# Substitutions in a minibinder against a bacterial carboxymuconolactone decarboxylase-like domain-containing protein

Target sequence: MEDRLTPGAAERVREALSEASDSSTLSNEIGECVPMDQDENTQQRRERGLTMYREVYGENAVLPPGDSAEFFDLLIIDQQFSEVWSRRALAIPSRRLLTMGVLAATRRFDILEIQFKRALETGELTPEQVREVVIHLVSYVGTPSSGELYRASEAAITAQEDAGQA

Starting binder sequence: NNSISPKTVVLISLDVLPILGRRMSRKKKERLLRAFQRYAEDVADDPEAREIVAELIEQIRAMLSQ

Predicted starting complex, target first:
């Protein structure tokens, strides 16, 4: 039942495998291979991470600017999103709620607003539920941060209402 | 806009590097070190970002020394 690859398809597969294995074909006479990041897994990990990043933050999610963004790829995309966010034991909505708590506590309200907007866009949360998240978090982050928490949530709700009214 | 600022990205990196970095191969850690060194040049005019990136570099160097 096996179909043979066409010559062009076989060549493209071989080229992809060769590119993925370049880092695993380092000349090392003792047979050392750098596991997990030297072959087709590296490209697959990158693609999985980028897909997950856009699922979490939206199709138009912005990557860090500049030619030196490789650190974001190597650490955040390839590890955090490809190997952690993708895990099925907790679904994205549950991970998003957990992340919202950390963002509020560490005062990263710019990212928190983005997470509120995304949760509203995906239907993971209603506006009432976003406000409930704020109510829940205010006693954990303290009164001085409650203003920023409120502003982030209300900005996201307003943006969603404006999108719905168009 | 809805973009995550570069400073926020490097702050997140500082939080996760001690955990996620342990699972990276030595070769990948060396690439990451060079990537942060390049980024340090891009943020030379931002004292806060520069300090965070310097800390990231020091953490990676410590990992490579083990």
């Amino acid at each position: 039942m096996e179909d043979r690859l066409t010559p062009g398809a076989a060549e493209r597969v071989r080229e992809a495998l060769s590119e993925a294995s370049d880092s695993s074909t380092l000349s090392n006479e003792i047979g050392e291979c750098v596991p997990m990041d030297q072959d087709e897994n590296t490209q697959q990990r990158r693609e999985r991470g980028l897909t997950m990043y856009r699922e979490v933050y939206g199709e138009n999610a912005v990557l860090p600017p500049g030619d030196s963004a490789e650190f974001f790829d190597l650490l955040i995309i390839d590890q955090q999103f490809s190997e952690v966010w993708s895990r099925r034991a907790l679904a994205i909505p549950s991970r998003r709620l957990l992340t919202m708590g950390v963002l509020a506590a560490t005062r990263r309200f710019d990212i928190l607003e983005i997470q509120f907007k995304r949760a509203l866009e995906t239907g993971e949360l209603t506006p009432e539920q976003v406000r409930e998240v704020v109510i829940h978090l205010v006693s954990y982050v303290g009164t001085p941060s409650s203003g920023e928490l409120y502003r982030a949530s209300e900005a996201a709700i307003t943006a969603q209402e404006d999108a719905g009214q168009a | 806009n809805n973009s995550i600022s570069p400073k926020t990205v490097v702050l997140i990196s500082l939080d996760v590097l001690p955990i996620l970095g342990r699972r990276m191969s030595r070769k990948k850690k060396e690439r990451l070190l060079r990537a942060f060194q390049r980024y340090a040049e891009d943020v030379a005019d931002d004292p806060e970002a520069r300090e965070i990136v310097a800390e990231l570099i020091e953490q990676i160097r410590a990992m490579l020394s083990q």

The target was a bacterial carboxymuconolactone decarboxylase-like domain-containing protein, and the binder was a 66-residue miniprotein that met it with two helices. The site was mostly helical, with a nonpolar surface that included target Phe71, Phe72, Leu74, Leu75 and Ile111, and polar groups supplied by target Ser68, Glu70, Gln79, Gln80, Arg108 and Asp110. All structures and outcomes described here were computed, and none was tested by experiment.

1. The first design changed binder alanine 35 to glycine, and it ranked far lower than the start. Ala35, in the binder's second helix, had rested against target Glu70 and Phe71. With glycine, the binder could not be placed reliably on the target. Removing the methyl group probably cost both packing and helix stability, since glycine makes a backbone more flexible. Alanine was kept.

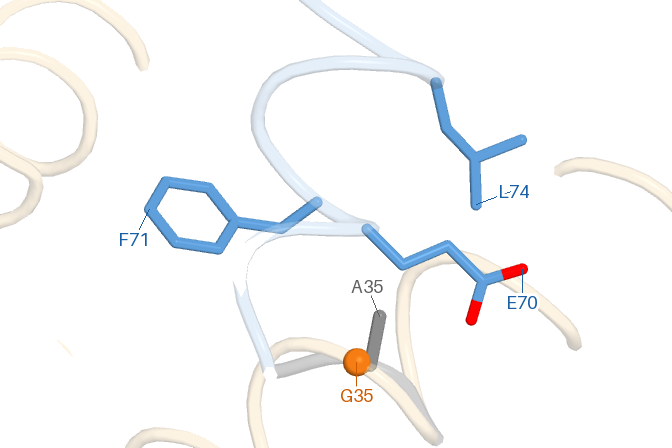
Binder alanine 35 to glycine, laid onto the earlier pose, with the old residue in gray, the new one in orange and target Glu70, Phe71 and Leu74 in blue. Only one of the repeated predictions is pictured each time, with dashes for its possible hydrogen bonds; the description keeps to bonds found in a majority of the models.

2. Changing binder leucine 11 to asparagine was predicted to be harmful. Leu11, in the first helix, had lain against target Arg108, whereas the variant had no dependable binding position. Arginine carries its charge on a hydrocarbon stem that leucine can cover. Asparagine is more polar and less suited to a helix, which may explain why it made a poor replacement. The starting design remained in place.

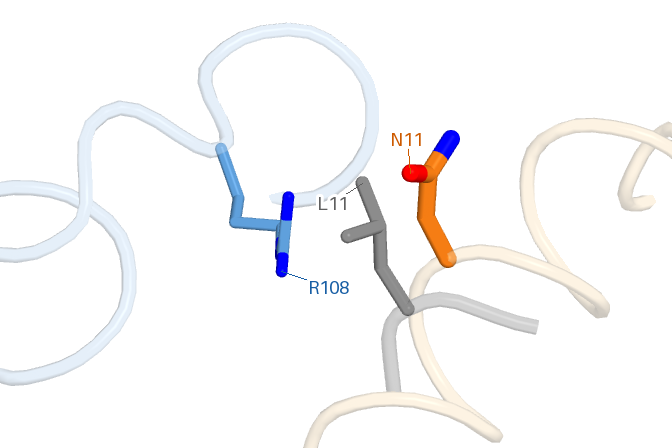
Binder leucine 11 to asparagine, beside target Arg108.

3. The substitution of binder phenylalanine 36 to tryptophan was predicted to diminish binding greatly. Phe36 had reached from the second helix to target Phe71, and with tryptophan the arrangement of the complex became uncertain. Both side chains are aromatic, so the likely problem was the size or shape of the double ring. The substitution was dropped.

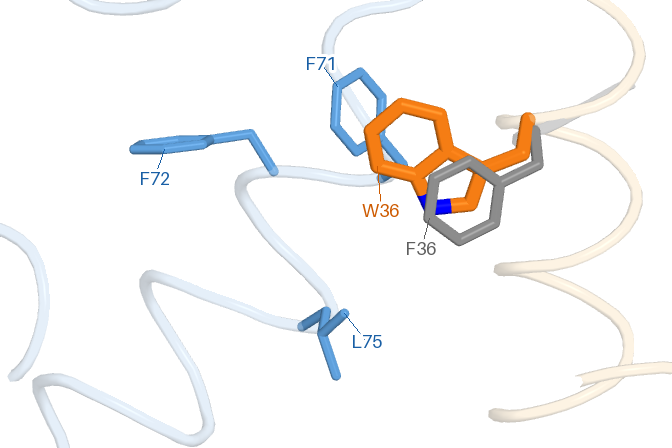
Binder phenylalanine 36 to tryptophan, laid onto the earlier pose, with target Phe71, Phe72 and Leu75.

4. Changing binder isoleucine 12 to methionine gave a design that ranked far higher. This first-helix position touched target Ile111 both before and after, so the contacts alone did not explain the gain. Methionine is unbranched, flexible and comfortable in a helix, and it may have fitted the nonpolar surface more closely than the stiffer isoleucine. This became the best design so far, and Met12 was carried forward.

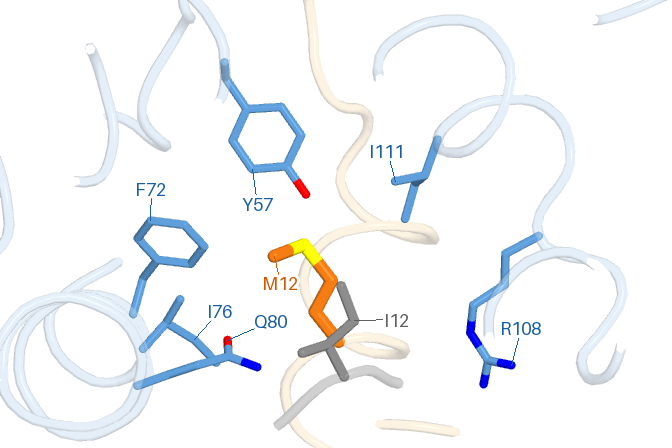
Binder isoleucine 12 to methionine, among target Tyr57, Phe72, Ile76, Gln80, Arg108 and Ile111.

5. The next design changed binder asparagine 1 to glutamate, which was predicted to be deleterious. Either residue, at the tip of the binder's opening loop, only grazed target Asn60. The added negative charge may have been unfavorable, but no contact showed why. Asn1 was retained.

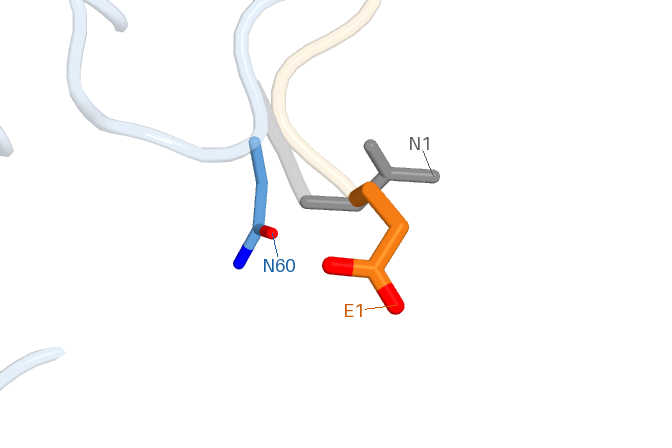
Binder asparagine 1 to glutamate, near target Asn60.

6. Three binder substitutions came together, valine 16 to threonine, lysine 28 to glutamate and aspartate 42 to threonine, and the design ranked lower. In the first helix, Thr16 kept valine's contact with target Leu75 but brought a hydroxyl to a nonpolar neighbor. In the second, Lys28 had no consistent partner in the best design so far, whereas Glu28 touched target Leu74 and sat near the like charge of target Asp78. Thr42 gave up aspartate's hydrogen bond to target Ser68 and merely brushed target Asp67. Any of these changes could have outweighed a new salt bridge between binder Arg23 and target Glu83. None was kept.

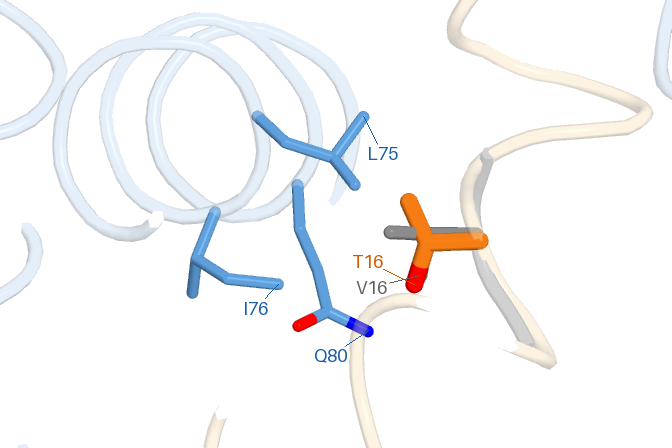
Binder valine 16 to threonine, with the old binder laid onto the new pose beside target Leu75, Ile76 and Gln80.

7. The combination of binder isoleucine 4 to phenylalanine, threonine 8 to valine and leucine 20 to asparagine was predicted to be beneficial. In the opening loop, Ile4 had scarcely reached target Tyr53 and Ile114, while Phe4 packed against both and against target Tyr57. In the first helix, Val8 exchanged threonine's hydrogen bond to target Asp110 and contact with Ile111 for a contact with target Ile114. Leu20 had simply leaned on target Gln79 and Gln80. Asn20 instead formed hydrogen bonds to Gln80 and the backbone of target Leu75, while its own backbone bonded to Gln79.

The binder also shifted, so that its Lys7 formed a salt bridge with target Asp110, its Met12 reached target Phe72 and its Asp15 packed against target Arg108. A ring among tyrosines and an amide among glutamines were both plausible matches, but the gain could not be assigned to one substitution. All three passed into the best design so far.

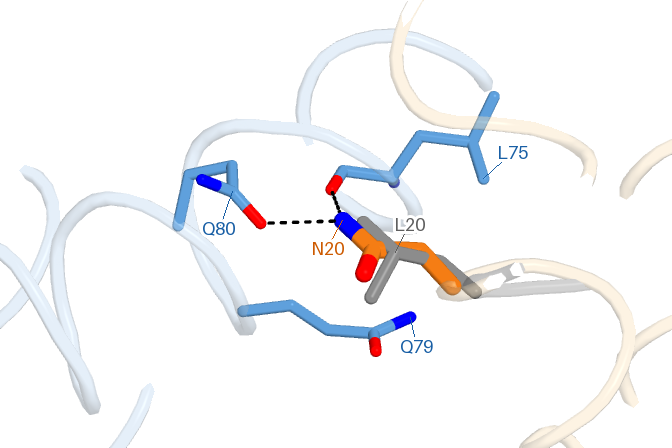
Binder leucine 20 to asparagine, with target Leu75, Gln79 and Gln80.

8. Changing binder lysine 7 to glutamine was predicted to diminish binding. Lys7, in the first helix, had paired with target Asp110, but the uncharged glutamine found no lasting partner. Binder Val8 also lost contact with target Ile114, suggesting that the salt bridge helped to seat this end of the helix. Lysine stayed.

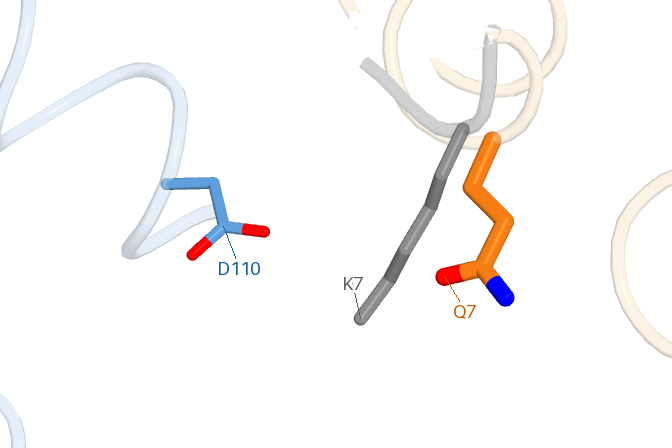
Binder lysine 7 to glutamine, beside target Asp110.

9. The substitution of binder asparagine 1 to histidine was predicted to be neutral. Histidine, like asparagine, made only glancing contact with target Asn60, as might be expected at a chain end on the margin of the site. The best design so far was unchanged.

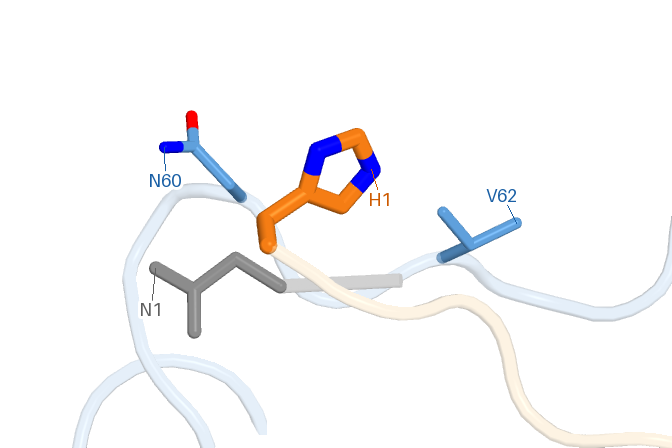
Binder asparagine 1 to histidine, with the old binder laid onto the new pose near target Asn60 and Val62.

10. A design changing binder serine 13 to methionine ranked lower. Ser13, in the first helix, had touched target Phe71. Met13 kept that contact and extended to target Phe72, Leu75 and Ile76, but binder Val9 lost its own contact with Phe72. The longer side chain may have crowded an already well-fitted region, so that touching more residues brought no advantage. Serine was retained.

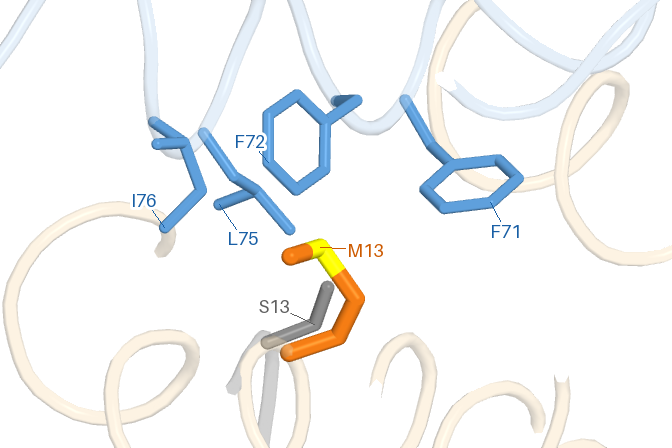
Binder serine 13 to methionine, among target Phe71, Phe72, Leu75 and Ile76.

11. Together, binder lysine 7 to isoleucine, valine 10 to alanine and asparagine 20 to leucine were predicted to be very harmful. All lay in the first helix. Ile7 could not replace the salt bridge to target Asp110, and Leu20 lay against target Gln79 and Gln80 without asparagine's hydrogen bonds. Position 10 had no regular target contact in either form. Binder Met12 gained target Ile76, but binder Val8, Met24 and Leu32 parted from target Ile114, Leu74 and Leu75, respectively. The lost polar bonds were a likely cause, although the separate effects were unresolved. The design was set aside.

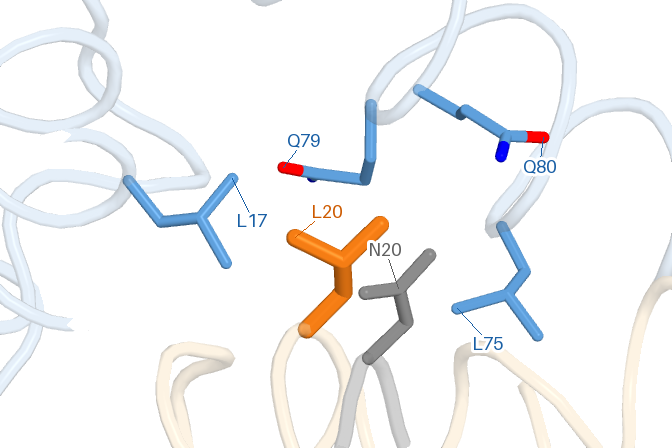
Binder asparagine 20 to leucine, with target Leu17, Leu75, Gln79 and Gln80.

12. The next design combined binder phenylalanine 4 to leucine, asparagine 20 to glutamine and alanine 35 to glycine, and it ranked lower. Leu4 still met target Tyr53, Tyr57 and Ile114. Gln20 touched target Gln79 but made none of asparagine's hydrogen bonds, perhaps because the extra methylene misplaced the amide. Where Ala35 had packed against target Phe71, glycine only skimmed that ring and target Ser68. Contacts from binder Met12 to target Ile111 and from binder Met24 to target Leu74 also disappeared. Gly35 had been unfavorable alone and probably contributed again. None of the three was carried forward.

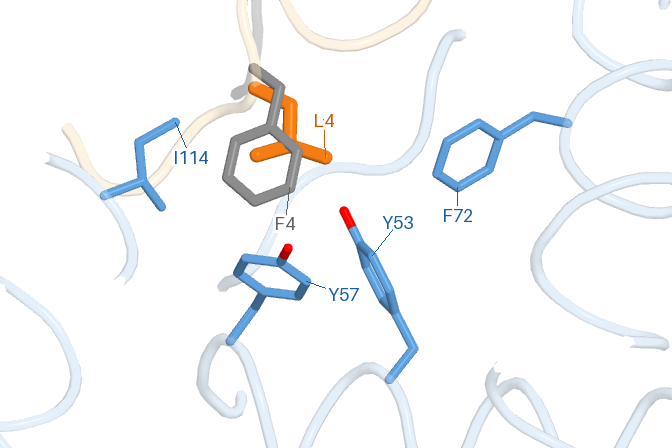
Binder phenylalanine 4 to leucine, among target Tyr53, Tyr57, Phe72 and Ile114.

13. Changing binder serine 13 to lysine was predicted to be strongly deleterious. The lysine left serine's partner, target Phe71, for target Tyr57 and Ile76, and the binder moved. Binder Leu17 switched from target Leu75 to Gln80, and binder Arg22 gained packing and a hydrogen bond with target Gln79. Meanwhile, binder Lys7 and Met12 lost target Asp110 and Phe72, respectively. As with methionine, a long side chain seemed to fit poorly, and a charge in these nonpolar surroundings probably added to the cost. Ser13 was again kept.

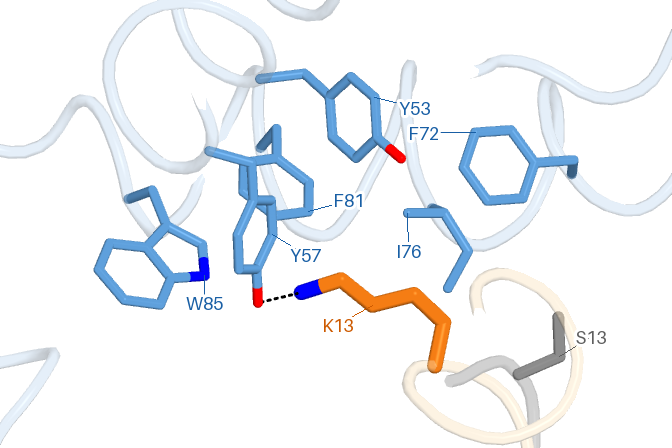
Binder serine 13 to lysine, with the old binder laid onto the new pose among target Tyr53, Tyr57, Phe72, Ile76, Phe81 and Trp85.

14. The substitution of binder asparagine 1 to serine was predicted to be harmless, though it offered no gain. Serine lost the faint contact with target Asn60, which had apparently mattered little. The best design so far retained asparagine.

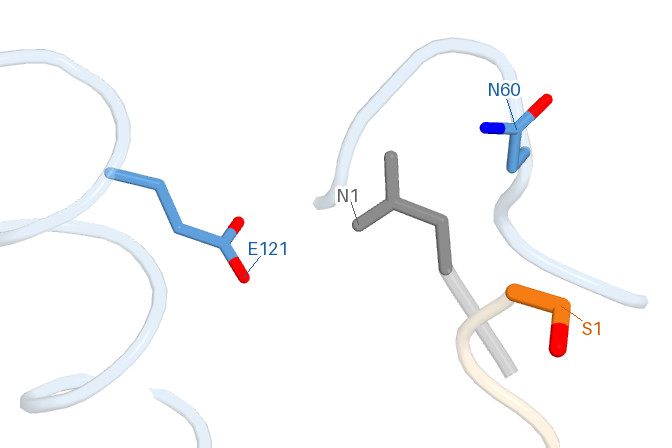
Binder asparagine 1 to serine, with target Asn60 and Glu121.

15. With binder phenylalanine 4 to isoleucine, methionine 12 to isoleucine and asparagine 20 to leucine, the design ranked far lower. Each substitution restored a starting residue. Ile4 kept target Tyr53 and Tyr57 but lost Ile114, while Ile12 kept target Ile111 and exchanged Phe72 for Ile76. Leu20 gave up the hydrogen bonds around target Gln79 and Gln80 and lay against target Leu17 and Leu75. As the binder shifted, its Arg23 also reached target Leu17, and its Val8, Met24 and Arg38 lost target Ile114, Leu74 and Ser68, respectively. The result agreed with the earlier preference for Met12, although the loss could not be divided among the three. The design was discarded.

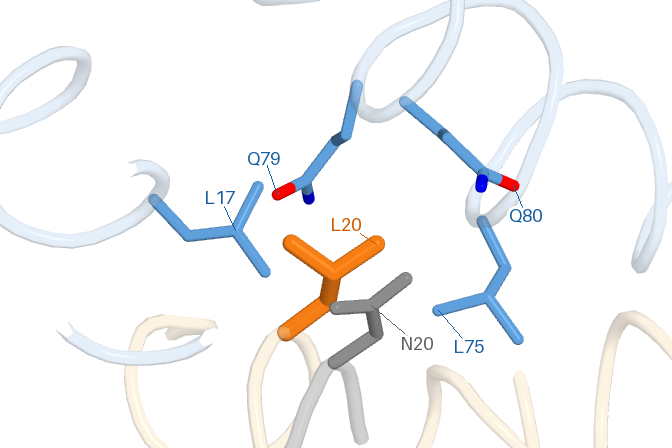
Binder asparagine 20 to leucine, shown near target Leu17, Leu75, Gln79 and Gln80.

16. Changing binder methionine 24 to leucine was predicted to boost binding. Met24, in the loop between the first two helices, had packed against target Leu74 and Leu75. Leu24 touched these and target Gln79 only lightly, while binder Lys28 gained a contact with Leu74. The direct contacts did not explain the improvement, though leucine may have helped the loop and adjoining helix to settle. Leu24 was kept.

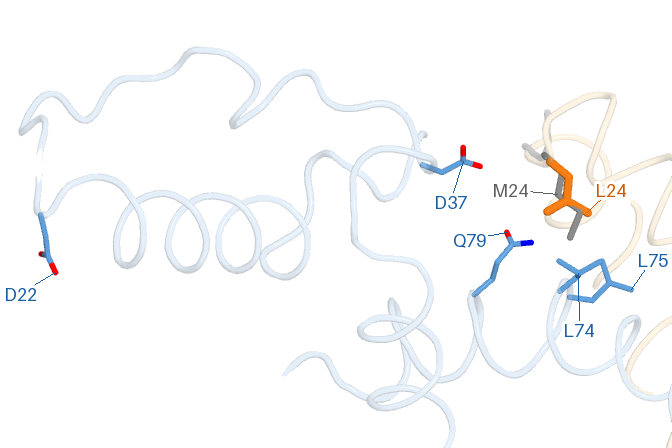
Binder methionine 24 to leucine, with target residues including Leu74, Leu75 and Gln79.

Design 16 was the best overall, ranking far higher than the start and having a confidently predicted interface. It carried isoleucine 4 to phenylalanine, threonine 8 to valine, isoleucine 12 to methionine, leucine 20 to asparagine and methionine 24 to leucine.

Final binder sequence: NNSFSPKVVVLMSLDVLPINGRRLSRKKKERLLRAFQRYAEDVADDPEAREIVAELIEQIRAMLSQ

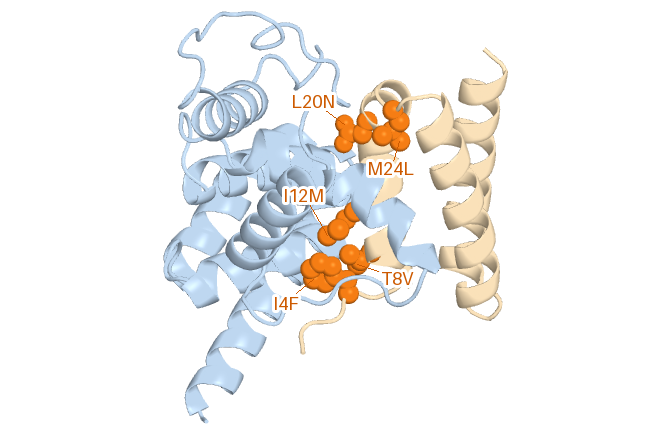
The final complex, with the target in pale blue, the binder in pale orange and the side chains that differ from the start as orange spheres.

For this target, the predictions favored a closely fitted nonpolar center. Binder Val9, Val16, Leu17, Leu32, Ala35, Phe36 and Tyr39 covered the surface around target Phe71 and Leu75. Single substitutions supported flexible methionine at binder position 12, against target Phe72 and Ile111, and leucine at 11, against target Arg108. They also supported small serine at 13, alanine at 35, phenylalanine at 36 and leucine at loop position 24. Aromatic Phe4 beside the target's tyrosines, Val8 beside its isoleucines and hydrogen-bonding Asn20 beside its glutamines were favored as a group.

Around that center, the predictions favored complementary polar groups, most clearly a positive charge at binder position 7 opposite target Asp110. The final model also paired binder Asp15 with target Arg108, binder Arg31 and Arg38 with target Glu70, and binder Asp42 with target Ser68, though none of these was varied alone. The binder choices predicted to be worth avoiding were long side chains at 13, glycine at 35, tryptophan at 36, asparagine at 11, glutamate at the otherwise tolerant position 1, and changes that gave up the salt bridge at 7 or, in the combinations tried, the hydrogen bonds at 20.